# Side-chain variation in a minibinder against the Cryptosporangium DUF6314 domain-containing protein

Target sequence: MNPYDLVGEWELARRVVDQATGVHGRVSGDLRVSAETEGLVFAESGVLLWEGHRLPVSRVSRLRSVDGEWWMLFEDGRPFHPWRPGVPVVHPCGADTYDGLVDVDQDGRRMRTLWDVHGPAKSQRLITRFTRRGGFRQIG

Starting binder sequence: KFYNKEEFKEVVKRILGIVDEDKRKKTGLTDEDFKNIREKSKRLLDLPLQGGGYYVPLEDLIEAARQEIERAKERRRREKQ

All structures and shifts in binding described here were predicted by a computational model, and none was measured.

## The binder's loops and their surroundings

With aspartate in place of the binder's Gly51, the modelled interface was essentially unchanged. This loop glycine had only grazed target Phe74 and Tyr98, whereas aspartate lay against target Phe74 and Cys93, formed a salt bridge with Arg78 and hydrogen-bonded to His91. The added contacts brought no evident advantage, and the starting sequence remained the baseline.

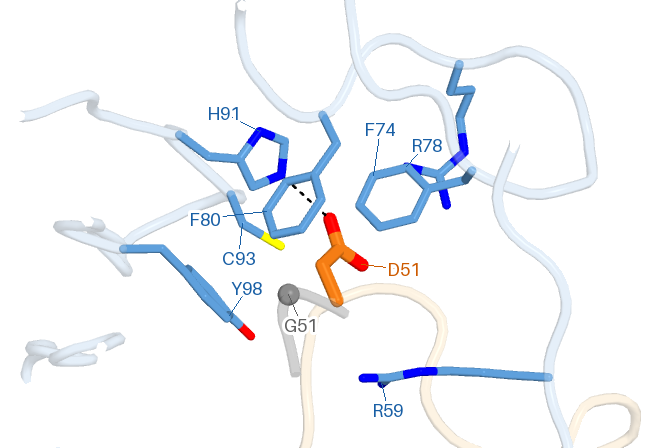
Aspartate (orange) in place of binder Gly51 (gray), with target residues including Phe74, Arg78, His91 and Cys93 in blue. Only one of the repeated predictions is pictured each time, with dashes for its possible hydrogen bonds; only those that persist from model to model count as bonds in the text.

Methionine in place of Phe2, near the binder's amino terminus, improved the modelled interface and was kept. Phenylalanine had rested on target Phe74, while methionine merely brushed Phe74, Glu75 and Arg78, so the contacts did not explain the gain.

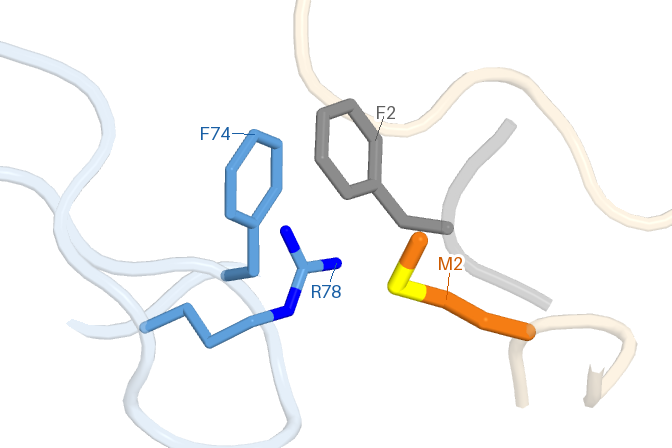
Methionine in place of Phe2 near target Phe74 and Arg78, with the old binder superimposed on the new pose.

A further improvement came with isoleucine in place of Pro48, which joined the baseline. Neither residue held a steady target contact, but binder Met2 now lay against target Glu75 and Asp76, and binder Lys40 against target Trp50. Removing a proline from helix 2 may have let the backbone settle more favorably.

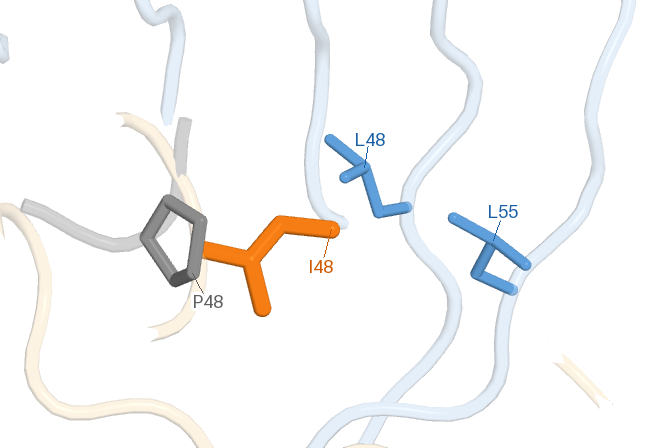
Isoleucine in place of Pro48, shown with target Leu48 and Leu55.

The modelled interface deteriorated with arginine in place of both Lys1 and Met2. Position 1 lost its backbone hydrogen bond to target Glu75, and position 2 left target Glu75 and Asp76 to sit near Arg78. Repulsion between the positive charges may have contributed.

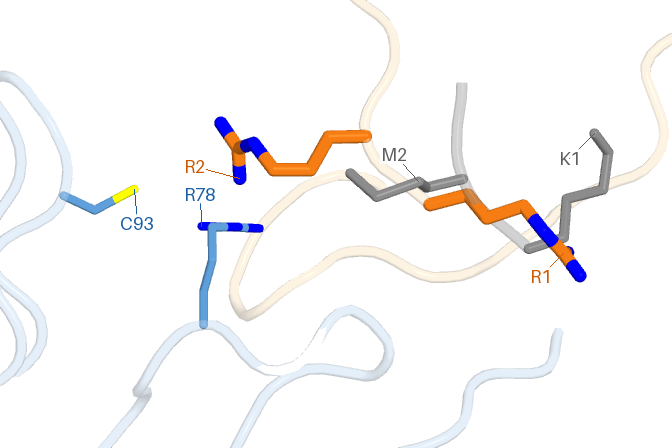
Arginines in place of Lys1 and Met2, with target Arg78 and Cys93 and the old binder superimposed on the new pose.

A design combining isoleucine in place of Met2, arginine in place of Tyr55, methionine in place of Ala64 and lysine in place of Gln67 also fell below the baseline. Binder Arg55 gained a salt bridge with target Glu75, and Met64 reached target Leu55. However, position 2 disengaged and position 67 lost its hydrogen bond to target His53. No single change could be blamed.

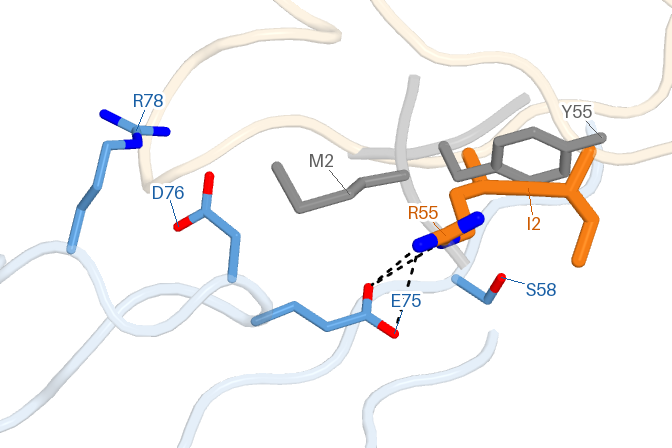
Arginine in place of Tyr55 and isoleucine in place of Met2, with target Ser58, Glu75, Asp76 and Arg78.

Aspartate in place of Tyr54 caused a large deterioration. This loop tyrosine had hydrogen-bonded to target Arg14 and Glu44 while lying across Val27, Val57, Ser58 and Arg59. Aspartate made only a backbone hydrogen bond with target Ser58, and was probably too short and polar to cover that strand surface.

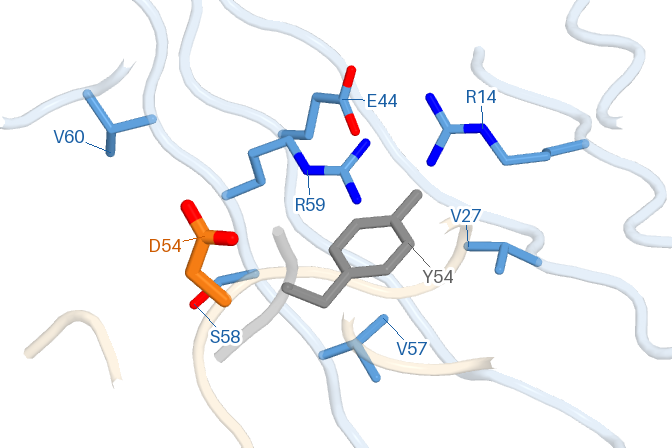
Aspartate in place of Tyr54, with target residues including Arg14, Val27, Glu44 and Val57.

## The central loop and helix 3

Aspartate in place of both Gly51 and Glu68 improved the modelled interface, and both changes were carried forward. Binder Asp51 now lay against target Tyr98 and hydrogen-bonded to it through its backbone, while the shorter Asp68 in helix 3 kept the hydrogen bond to target His53. The salt bridge with target Glu51 passed from binder Lys40 to Arg43. Asp51 alone had been neutral, but on an earlier baseline, so the credit could not be apportioned.

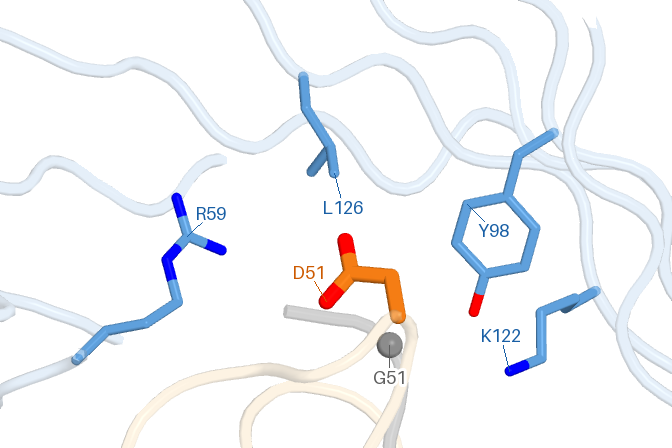
Aspartate in place of Gly51, with target Arg59, Tyr98, Lys122 and Leu126.

With lysine in place of Ala64, the modelled interface deteriorated. Both side chains rested on target His53, so the contacts offered no clear cause. A long, charged residue may fit poorly where helix 3 meets that ring.

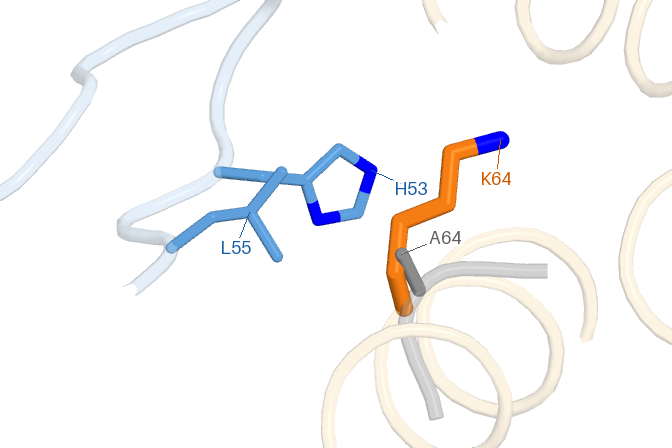
Lysine in place of Ala64, beside target His53 and Leu55.

Valine in place of the binder's Gly52 made the modelled interface far worse. Glycine had skimmed target Arg59 and Phe74. Valine gained a backbone hydrogen bond to Arg59, but binder Gln50 lost its bond to target Gln124, and Asp51 no longer rested on target Tyr98. The branched residue may have distorted a loop that relies on glycine's conformational freedom.

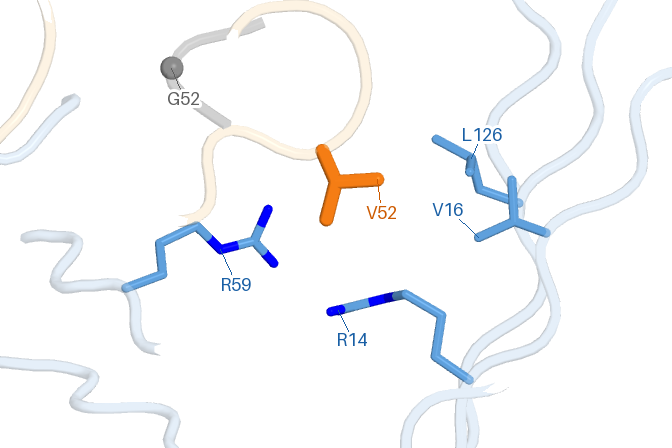
Valine in place of binder Gly52, with target Arg14, Val16, Arg59 and Leu126 and the old binder superimposed on the new pose.

Histidine in place of Met2, together with isoleucine in place of Asp51, worsened the modelled interface. His2 kept only a glancing contact with target Glu75. Ile51 left target Tyr98 for Arg14, Val16 and Leu126, and binder Tyr54 ceased to lie against Arg14. The hydrophobic residue may have drawn the loop aside, though its effect was not isolated.

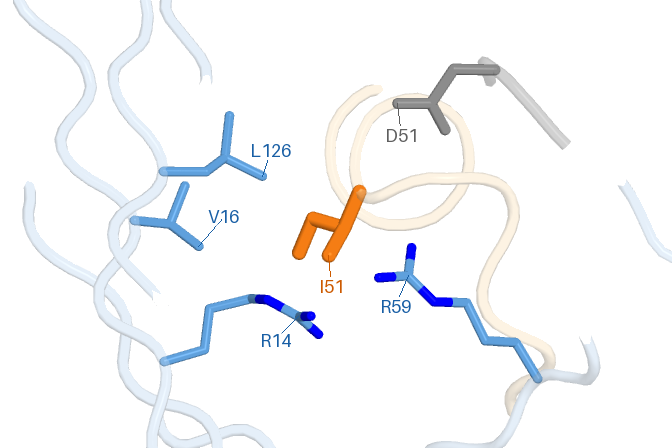
Isoleucine in place of Asp51, with target Arg14, Val16, Arg59 and Leu126 and the old binder superimposed on the new pose.

The modelled interface deteriorated sharply with proline in place of Asp51 and aspartate in place of Tyr54. Proline nestled among target Phe74, His91, Cys93 and Tyr98 but lacked the hydrogen bond to Tyr98. Asp54 formed a salt bridge with target Arg14, yet approached the like-charged Glu44 and gave up most of the ring's contacts. The earlier single change suggested that losing Tyr54 could suffice to explain the decline.

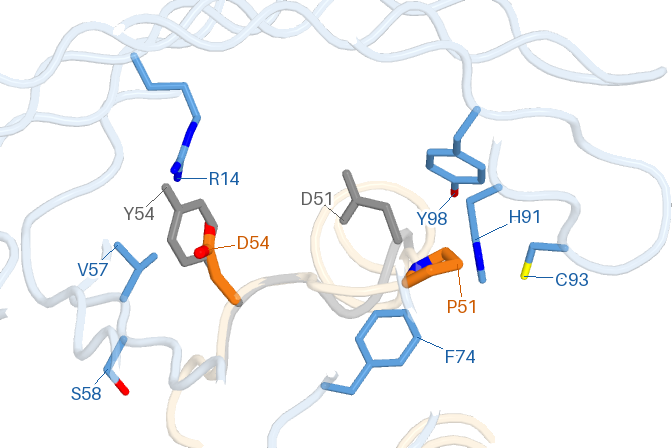
Aspartate in place of Tyr54 and proline in place of Asp51, with target residues including Arg14, Val57, Phe74 and Tyr98.

Valine in place of Ala64 fared worse than the baseline. It retained alanine's contact with target His53 and added Leu55. Crowding, or valine's weaker preference for helices, may have outweighed the extra hydrophobic contact.

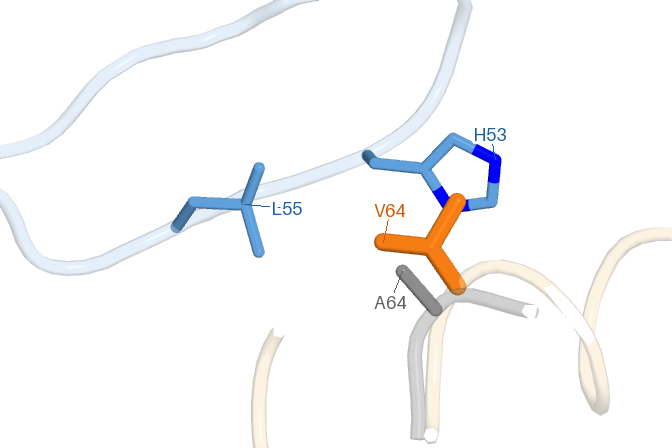
Valine in place of Ala64, beside target His53 and Leu55.

Deterioration also followed aspartate in place of Met2 with asparagine in place of Tyr55. Position 55 preserved its backbone pairing with target Ser58, but Asp2 made no lasting contact, perhaps being repelled by target Glu75 and Asp76. Binder Lys1 also lost its bond to Glu75, and Tyr54 covered less of the target.

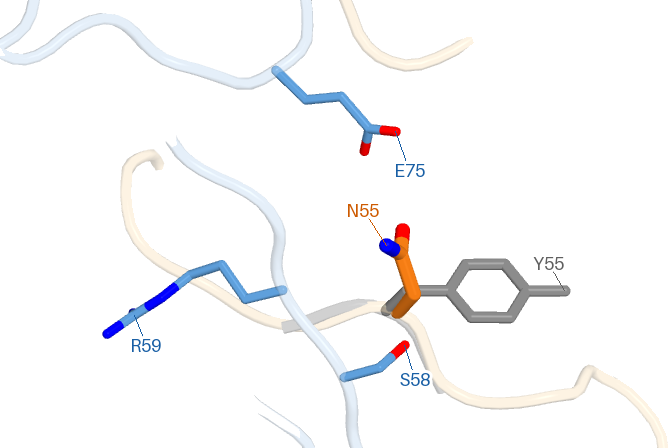
Asparagine in place of Tyr55, with target Ser58, Arg59 and Glu75.

With asparagine in place of binder Gly52 and leucine in place of Ala64, the modelled interface deteriorated greatly. Asn52 hydrogen-bonded to target Arg59 and met Phe80 and Tyr98, while Leu64 reached target Leu55, which binder Leu44 no longer touched. Although the changes were not separated, the result agreed with a preference for small residues at both sites.

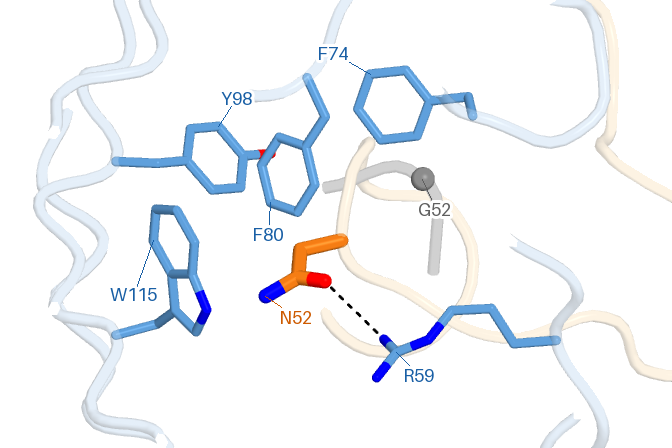
Asparagine in place of binder Gly52, with target residues including Arg59, Phe80 and Tyr98.

## Helix 2 and the adjoining loop

Lysine in place of both Phe8 and Arg24, phenylalanine in place of Leu47 and leucine in place of Ile62 together improved the modelled interface and became the baseline. Only position 47 steadily touched the target, where leucine had met Val16 and Trp50 and the larger ring also reached Leu48. Binder Gly53 gained a backbone hydrogen bond to target Arg59. Fuller coverage of the hydrophobic patch was a plausible cause, but the other changes may have contributed.

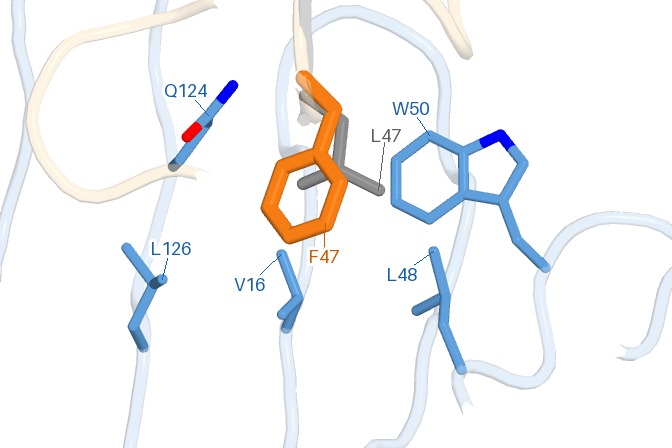
Phenylalanine in place of Leu47, with target residues including Val16, Leu48 and Trp50.

The modelled interface worsened with phenylalanine in place of Gln50 and serine in place of Arg71. Glutamine's hydrogen bonds to target Lys122 and Gln124 gave way to faint contacts with Tyr98 and Lys122, and serine lost arginine's bond to the backbone of target Gly52. Either loss could have mattered.

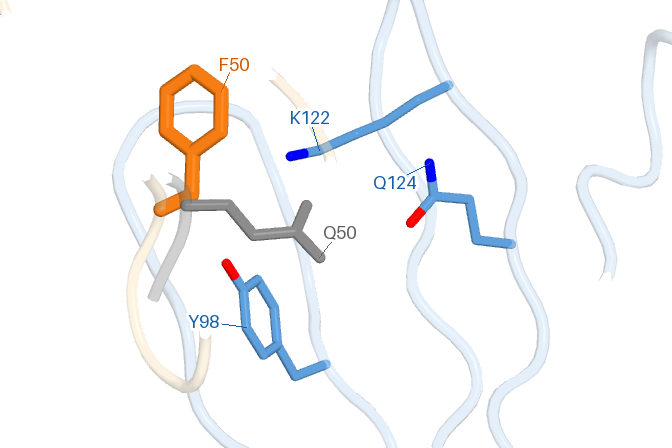
Phenylalanine in place of Gln50, with target Tyr98, Lys122 and Gln124.

Methionine in place of both Arg43 and Leu44, with arginine in place of Tyr55 and leucine in place of Ala64, produced a large deterioration. Both methionines touched target Trp50, but position 43 lost its salt bridge with target Glu51. Position 44 left target Leu55, which binder Leu64 now contacted, while Arg55 kept the backbone pairing. The lost charge pair and the bulk at position 64 were possible causes.

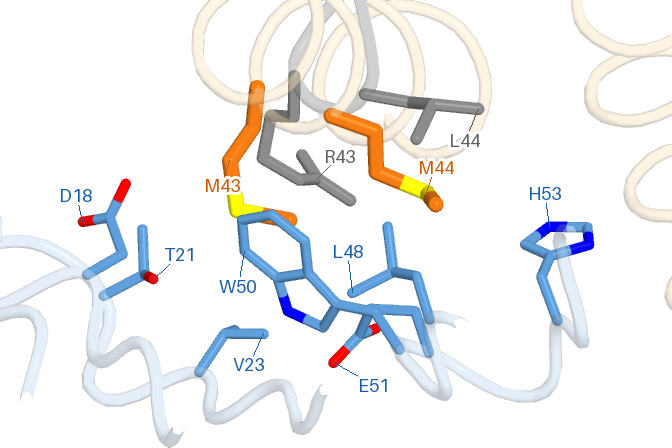
Methionines in place of Arg43 and Leu44, with target residues including Val23, Trp50, Glu51 and His53.

Tyrosine in place of Phe47 left the modelled interface about the same, and phenylalanine was retained. Both rings lay on target Val16, Leu48 and Trp50, suggesting that the hydroxyl was tolerated but added little.

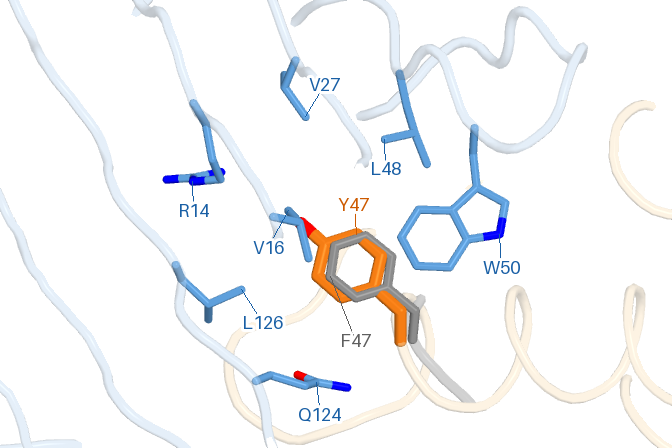
Tyrosine in place of Phe47, with target residues including Val16, Leu48 and Trp50.

## The interface as a whole

The highest-ranked design carried Met2, Lys8, Lys24, Phe47, Ile48, Asp51, Leu62 and Asp68. Its interface was confidently predicted and ranked far above that of the starting design.

Final binder sequence: KMYNKEEKKEVVKRILGIVDEDKKKKTGLTDEDFKNIREKSKRLLDFILQDGGYYVPLEDLLEAARQDIERAKERRRREKQ

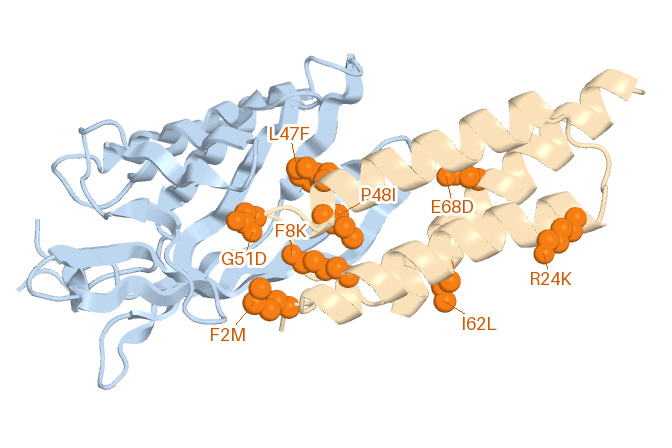
The final complex, with the target pale blue, the binder pale orange and side chains differing from the start as orange spheres.

The predictions favored, above all, a central loop with tyrosine at position 54, covering the target's strands and hydrogen-bonding to its Arg14, and glycine at position 52. Around these, polar Gln50 bonded to target Lys122 and Gln124, Asp51 engaged target Arg78, His91 and Tyr98, and the backbone of position 55 paired with target Ser58.

On helix 2, the favored designs placed Leu44 and an aromatic residue at position 47 on the hydrophobic patch around target Trp50, with Arg43 opposite target Glu51. Isoleucine was preferred to proline at position 48. On helix 3, a small Ala64 and the hydrogen-bonding Gln67 and Asp68 met target His53, while Arg71 reached the neighboring target backbone. Methionine did best at position 2.

The predictions argued most strongly against aspartate at position 54 and larger residues at position 52, and also against enlarging Ala64. Designs with a charge at position 2, or lacking the polar contacts of positions 43, 50 and 71, ranked lower too, though these changes were seen only in combinations. Additional contacts alone were an unreliable guide to a better modelled interface.